Client: The target is thiamine diphosphokinase from Geotoga petraea, with this sequence: MKIKAYIISGGDKTEDLSFYEENLLKTDVKIASDSGIKIFKKLNIKPDYLIGDLDSASNEDIQWAKQNDVQILKYPVQKNEIDSELAIMKAQQLGCKKVFLSSITGSRIDHTLAGIYLLGKYSKLDPEIIEEEYSIGIVKKYKNILTKKNNSWAILPLGEKVEGLTLKGFKYNLFEKNIDKYDSIGVSNKSKEENVTISIKKGIVLYIHYKKTVR

The starting design is a 73-residue minibinder: MSELELQDAFFLFIVALYSANNDENLEEVAKQMGVDLEALKKFFEELGVKDDGPDNLFSKERYERFKAFIKSQ

Here is the predicted structure of the unmutated complex.
Amino acid sequence: MKIKAYIISGGDKTEDLSFYEENLLKTDVKIASDSGIKIFKKLNIKPDYLIGDLDSASNEDIQWAKQNDVQILKYPVQKNEIDSELAIMKAQQLGCKKVFLSSITGSRIDHTLAGIYLLGKYSKLDPEIIEEEYSIGIVKKYKNILTKKNNSWAILPLGEKVEGLTLKGFKYNLFEKNIDKYDSIGVSNKSKEENVTISIKKGIVLYIHYKKTVR
Amino acid sequence: MSELELQDAFFLFIVALYSANNDENLEEVAKQMGVDLEALKKFFEELGVKDDGPDNLFSKERYERFKAFIKSQ
Repeated sequence: MKIKAYIISGGDKTEDLSFYEENLLKTDVKIASDSGIKIFKKLNIKPDYLIGDLDSASNEDIQWAKQNDVQILKYPVQKNEIDSELAIMKAQQLGCKKVFLSSITGSRIDHTLAGIYLLGKYSKLDPEIIEEEYSIGIVKKYKNILTKKNNSWAILPLGEKVEGLTLKGFKYNLFEKNIDKYDSIGVSNKSKEENVTISIKKGIVLYIHYKKTVR
Repeated sequence: MSELELQDAFFLFIVALYSANNDENLEEVAKQMGVDLEALKKFFEELGVKDDGPDNLFSKERYERFKAFIKSQ
């Protein structure tokens, strides 16, 4: 059985709380970091952990967590690292094999890039950023992904050369294509089918799946 | 101390050591955890945490070494 974690962090948040609730119901371990605890409060769903330095957490948030028996893990040394990484490390310690992250991206490019780097750093946890309008994930060998016809996609190498990239179900398919680590050939793709497959023989690809049509 | 409490303490301890980049950070960790600083420095060196990527941070071997270290304090 694959243990799944869902981490809700301090980045941009949607007002559609059902998005978070639906994803929370699909996961075994629930972790709040930063202001992510506020989503759990609004839904009245207790996370298993609240992780961070807690100096930025309001007294009200901390009291709610205590009242609901949330495990509060205060980081003992001040640092400038993203608290989302601490949450991923806890999921790793708990033996999670799949990690979902929300509220990790936003208008600040440096925060979004840092979040993408975490997908590479913790690739053994099959991490996936899920936001209301898009998801960002990785493929190490093979994935079949449910989509809708005409969704926009980007597929990019992540950190190293990719060998044997095969894309099926897209507008622009590939068969065993080798891609240099800075190649942008996979940008501006679209799903042609309701399922797409991405497979590679060596390396890691990052995909961006835009779930909403802007038309 | 329950097994859950030991795992959470182990988590915080390893994360602090993984992020330590100077003696002042190690001194702060030793103070907060209530352990001897020189013993902590030796334990940290023996673990090799700085040289690892994230994949091996929370191994069973390190957990057992952590428990033995805490008992010795």

Consultant: All structures and outcomes here are computed, not measured in experiments.

Client: The first trial is D8A. True or false: compared with the starting design, it changes binding very little.

Consultant: False; predicted binding deteriorates sharply. Asp8, in the binder's first helix, forms a salt bridge with target Lys90, hydrogen-bonds to Tyr49 and rests against Leu73. Alanine can make neither polar contact, which probably explains why the variant has no reliable binding pose. The starting design remains our reference, the best so far.

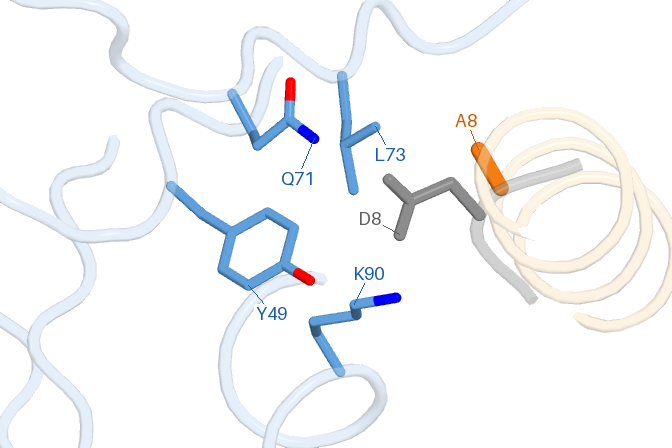
D8A near target Tyr49, Gln71, Leu73 and Lys90, with the old side chain gray, the new one orange and target residues blue. Here and below, any dashes link polar atoms that lie close in one sampled model; some don't hold up in repeat predictions, and the text doesn't count them.

Client: Would F11Q/P54N hurt the binder's grip on the target?

Consultant: Yes, it is predicted to weaken binding greatly. The binder's Phe11, in helix 1, nestles among target Leu73, Met89, Lys90 and Gln93. Its loop residue Pro54 meets target Lys121 and Tyr122 and has a backbone hydrogen bond to Gln92. The variant cannot be placed with confidence. Polar amides may suit these packing sites poorly, though the two effects cannot be separated.

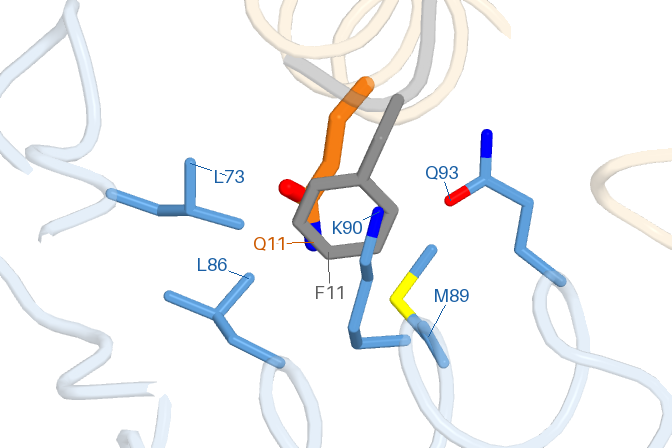
F11Q among target Leu73, Leu86, Met89, Lys90 and Gln93.

Client: Any binding benefit from F10L?

Consultant: None. It's a major predicted liability. The binder's Phe10, in helix 1, only grazes target Gln93, yet with leucine no convincing complex emerges. The contacts don't explain so large a loss.

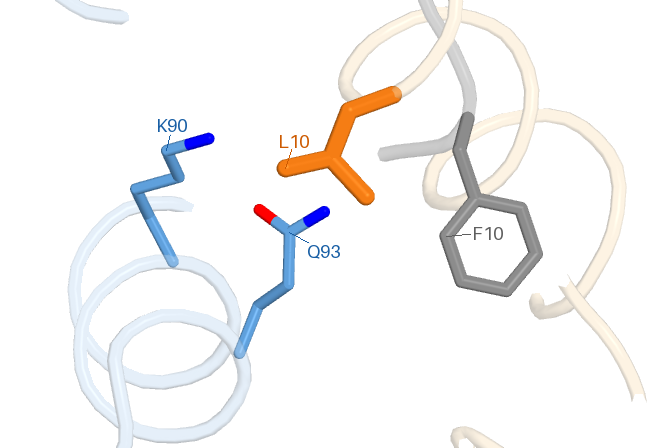
F10L beside target Lys90 and Gln93.

Client: What would you expect if P54V were applied to the binder?

Consultant: Expect much stronger binding, probably. In the binder's loop, Val54 keeps proline's backbone hydrogen bond to target Gln92 and its packing against Lys121 and Tyr122. The gains lie elsewhere: binder Tyr18 now hydrogen-bonds to target Lys121, and binder Leu57 reaches target Met89. Removing the proline ring may let the loop settle better while keeping a nonpolar side chain there. This variant becomes the reference.

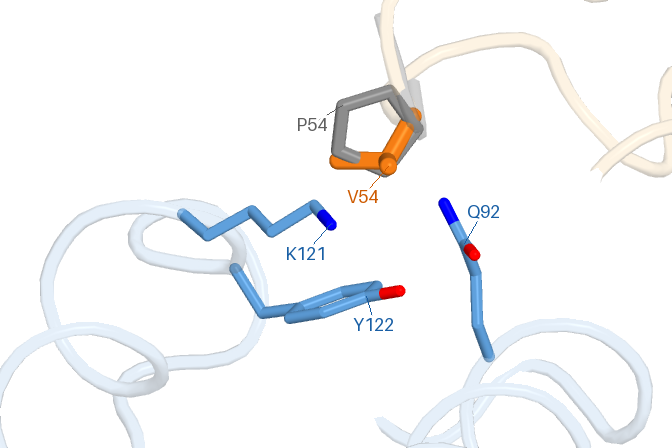
P54V with target Gln92, Lys121 and Tyr122.

Client: Assess whether D8N/N25P is likely to gain or lose affinity.

Consultant: It is predicted to lose a great deal. In the reference, binder Asp8 hydrogen-bonds to target Tyr49 and Gln71, touches Leu73 and pairs with Lys90. Binder Asn25, in helix 2, just brushes target Val77. The variant has no dependable pose. Losing the charge opposite target Lys90 is a plausible cause, but this trial cannot separate that from the proline's effect.

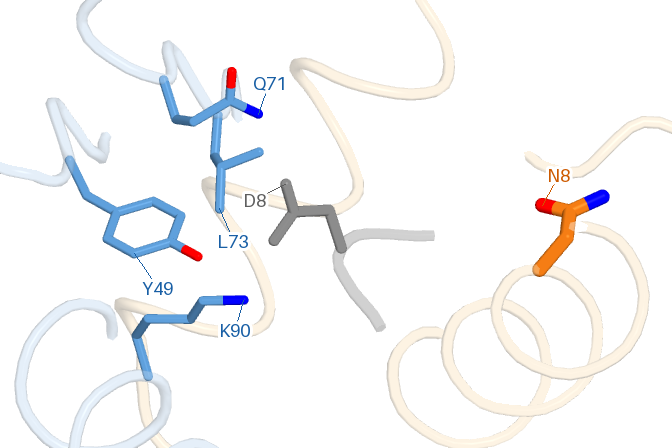
D8N near target Tyr49, Gln71, Leu73 and Lys90.

Client: Does F10R strengthen how the binder holds onto the target?

Consultant: No, modelled binding gets far weaker. Binder Phe10 has only a glancing contact with target Gln93, and with arginine the binder's placement becomes uncertain. Since both a smaller nonpolar residue and a charged one fare badly, the aromatic ring may support the binder's own fold.

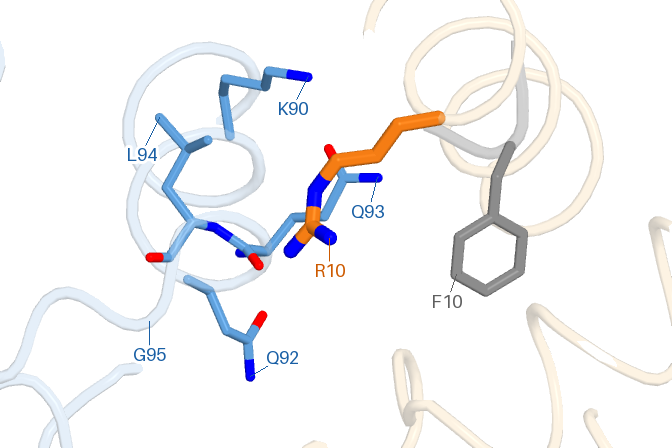
F10R beside target Lys90, Gln92, Gln93, Leu94 and Gly95.

Client: True or false: compared with the reference, Q7Y/D8E changes binding very little.

Consultant: False; computed binding deteriorates severely. Binder Gln7, in helix 1, hydrogen-bonds to target Gln93 through both backbone and side chain, while binder Asp8 engages target Tyr49, Gln71, Leu73 and Lys90. No trustworthy pose remains. Glutamate keeps the charge but reaches farther, and tyrosine is bulkier than glutamine, so either could upset this polar network.

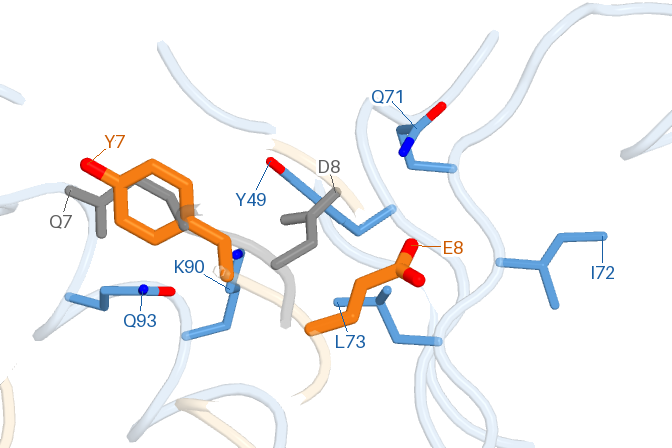
Q7Y/D8E with target Tyr49, Gln71, Leu73, Lys90 and Gln93.

Client: Would L17G/N25P hurt the binder's grip?

Consultant: Yes, the predicted grip is much weaker. Binder Leu17, in helix 1, has no consistent contact with the target, and binder Asn25 hardly reaches target Val77, so lost contacts don't explain why the variant finds no clear pose. Glycine may destabilize the helix, though it isn't tried alone.

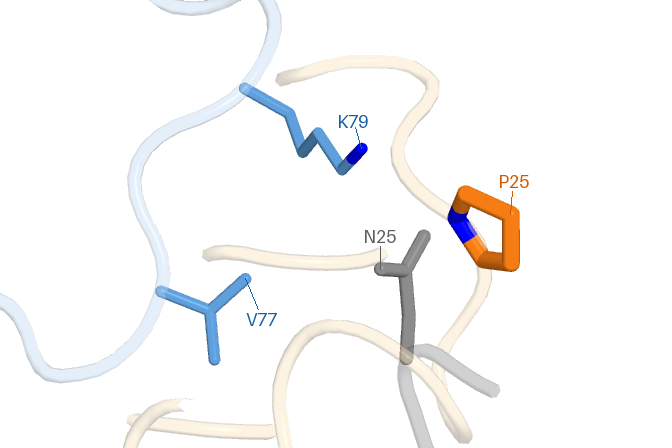
N25P near target Val77 and Lys79.

Client: Any binding benefit from S19F?

Consultant: No benefit and no harm are predicted. In the reference, binder Ser19 in helix 1 hydrogen-bonds to target Glu81. Phenylalanine trades that for packing against target Ile82, Glu85 and Met89. Binder Phe11 also reaches target Leu86, and binder Asn21 touches and hydrogen-bonds to target Tyr75, while binder Gln32 leaves target Pro76. Gains and losses seem to cancel, and the reference still carries only P54V.

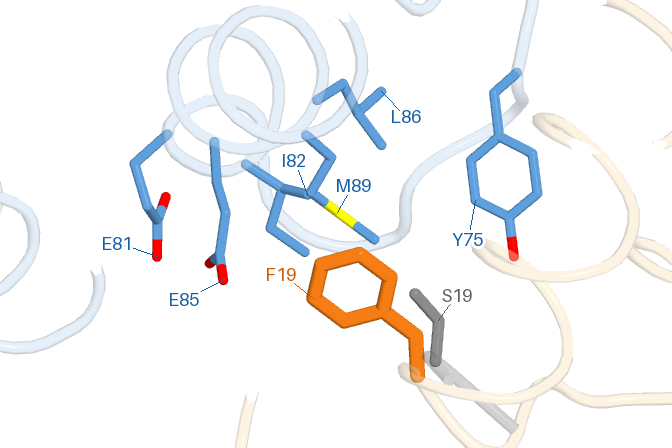
S19F among target Tyr75, Glu81, Ile82, Glu85, Leu86 and Met89.

Client: What would you expect from S19F/N25P?

Consultant: Expect stronger binding, probably. Binder Phe19 again gives up serine's bond to target Glu81, but now lies against Tyr75, Lys79 and Leu86 as well as Ile82, Glu85 and Met89. Binder Pro25 sits on target Val77, which asparagine only skimmed, and binder Glu24 joins it. Binder Gln32 and Leu57 lose their contacts with target Pro76 and Met89, respectively.

Since S19F alone is about neutral, adding proline makes the difference here, perhaps by stiffening the start of helix 2 and helping the ring seat more fully. The new reference carries S19F/N25P/P54V.

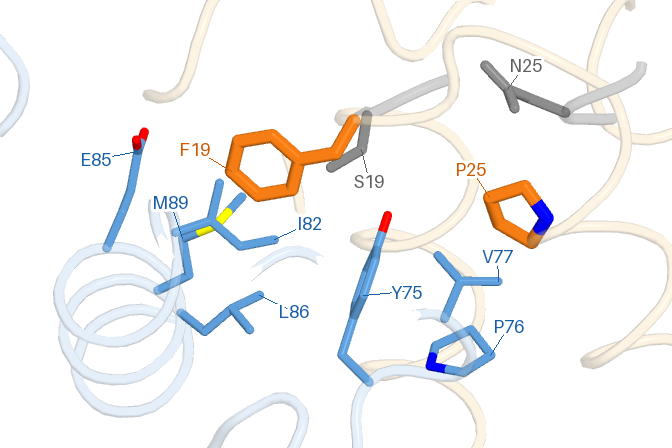
S19F/N25P with target Tyr75, Val77, Ile82, Glu85, Leu86 and Met89.

Client: Is D8N/E46S likely to gain or lose affinity?

Consultant: Likely to lose it, and heavily, by the predictions. Binder Asn8 keeps the hydrogen bond to target Gln71, but leaves Leu73 and has only a hydrogen bond to Lys90 in place of the salt bridge. The binder shifts, taking its Phe19 off target Tyr75 and Lys79 and its Pro25 off target Val77. Binder position 46, in helix 3, makes no lasting target contact before or after. That points toward the lost charge at position 8, without ruling out an indirect effect of E46S.

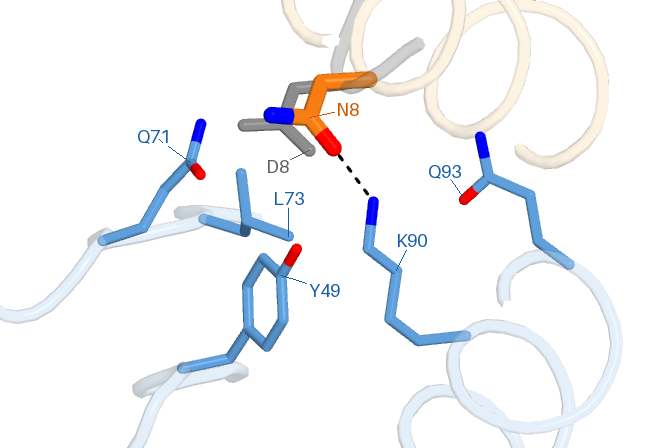
D8N beside target Tyr49, Gln71, Leu73, Lys90 and Gln93.

Client: Does E28Q/M33L strengthen the binder's hold?

Consultant: No, predicted binding gets much weaker. Both changes lie in the binder's second helix. Its Glu28 leans on target Pro76, whereas glutamine only grazes target Lys74; neither residue at binder position 33 engages the target steadily. The binder moves, its Gln7 loses a hydrogen bond to target Gln93, and its Phe19 leaves target Tyr75 and Lys79. This pair alone can't tell us which change is responsible.

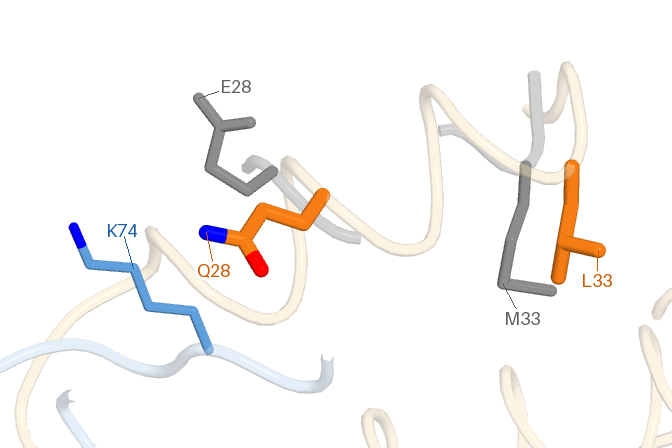
E28Q/M33L with target Lys74.

Client: True or false: Q7E makes little difference to binding.

Consultant: False; modelled binding falls steeply. Binder Gln7 hydrogen-bonds to target Gln93, and with glutamate there is no credible bound arrangement. The two side chains are nearly the same shape, so the likely cause is the loss of the amide's hydrogen-bond donor, or a new negative charge beside binder Asp8.

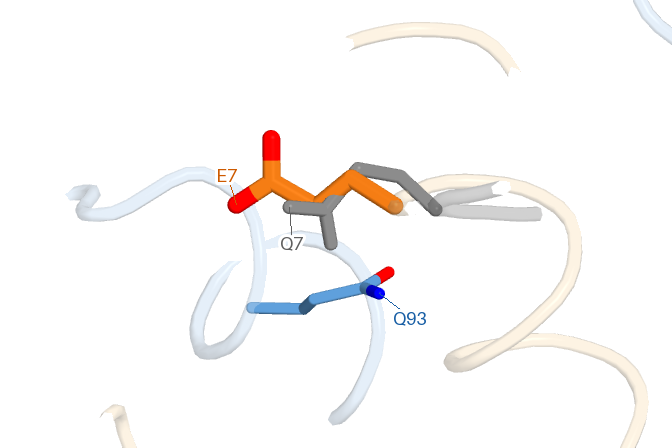
Q7E beside target Gln93.

Client: Would P25F/F58R hurt the grip on the target?

Consultant: Yes, it is expected to weaken binding badly. Binder Pro25 rests on target Val77, and binder Phe58, in the loop, covers target Met89, Gln92 and Gln93. The variant cannot be positioned reliably. It gives up proline's rigidity and puts a charge where an aromatic ring met methionine, and either could be costly.

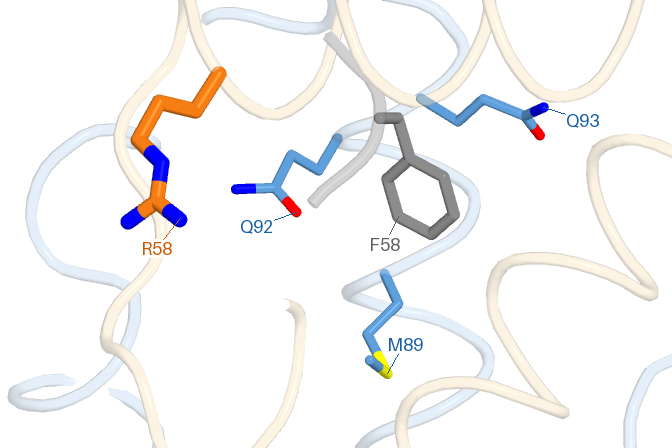
F58R near target Met89, Gln92 and Gln93.

Client: Any binding benefit from Q7N/A16L?

Consultant: None. It's a serious liability in the predictions, leaving no well-defined pose. Asparagine keeps the amide of binder Gln7 but may be too short to bond with target Gln93. Binder Ala16, in helix 1, lightly touches target Tyr75 and Pro76, where leucine could be crowded. Neither change can be singled out.

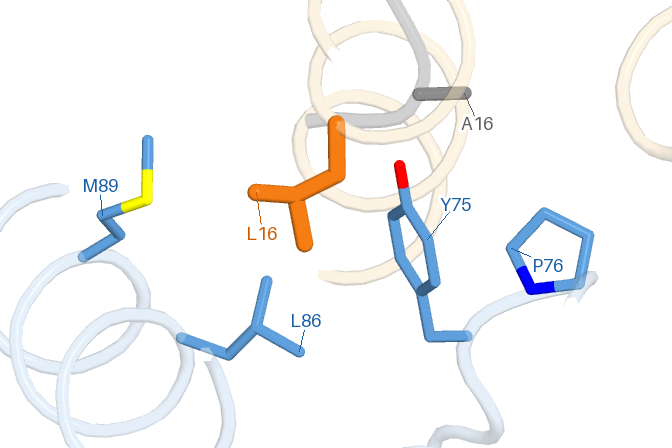
A16L with target Tyr75, Pro76, Leu86 and Met89.

Client: What would you expect from E28Q by itself?

Consultant: Expect much weaker binding, likely. Where binder Glu28 lay against target Pro76, glutamine holds no stable contact. The binder is displaced again, losing a hydrogen bond from its Gln7 to target Gln93 and the packing of its Phe19 against target Tyr75 and Lys79. So E28Q does the damage even without M33L. The charge may help orient the binder near the target's lysines, but the Pro76 contact alone doesn't explain it.

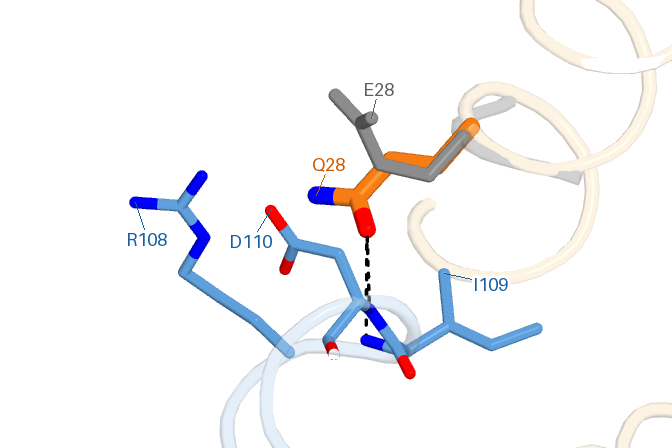
E28Q with target Arg108, Ile109 and Asp110.

Client: Which design comes out best overall?

Consultant: The one carrying S19F/N25P/P54V, which is predicted to bind far better than the start and has a confidently modelled interface. Its sequence is: MSELELQDAFFLFIVALYFANNDEPLEEVAKQMGVDLEALKKFFEELGVKDDGVDNLFSKERYERFKAFIKSQ

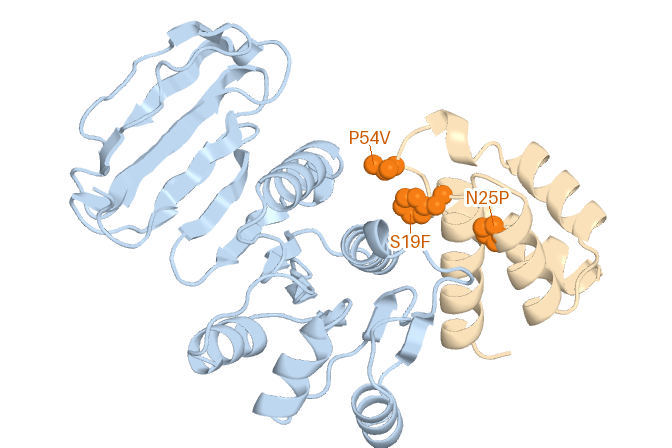
The whole final complex, with the target pale blue, the binder pale orange and the S19F/N25P/P54V side chains as orange spheres.

Client: What does this target want from a binder?

Consultant: The predictions favor a nonpolar face over target Leu73, Tyr75, Leu86 and Met89, supplied by binder Phe11, Leu12, Val15, Tyr18 and Phe19 in helix 1 and Phe58 in the loop. Binder Phe19 pays off when accompanied by Pro25, which lies on target Val77. Valine is favored over proline at binder position 54, against target Lys121 and Tyr122.

They also favor precise polar partners around that face: glutamine at binder position 7 for target Gln93, aspartate at 8 for target Lys90 and Gln71, and glutamate at 28 beside target Pro76. Binder Asp55 adds a salt bridge to target Lys124, though no trial probes it.

The single changes they argue against are removing the charge at binder position 8 or 28, adding a negative one at 7, and replacing Phe10 with leucine or arginine, even though it scarcely meets the target. Polar replacements for binder Phe11 or Phe58, and glycine at 17, also look risky, but that evidence comes only from paired changes.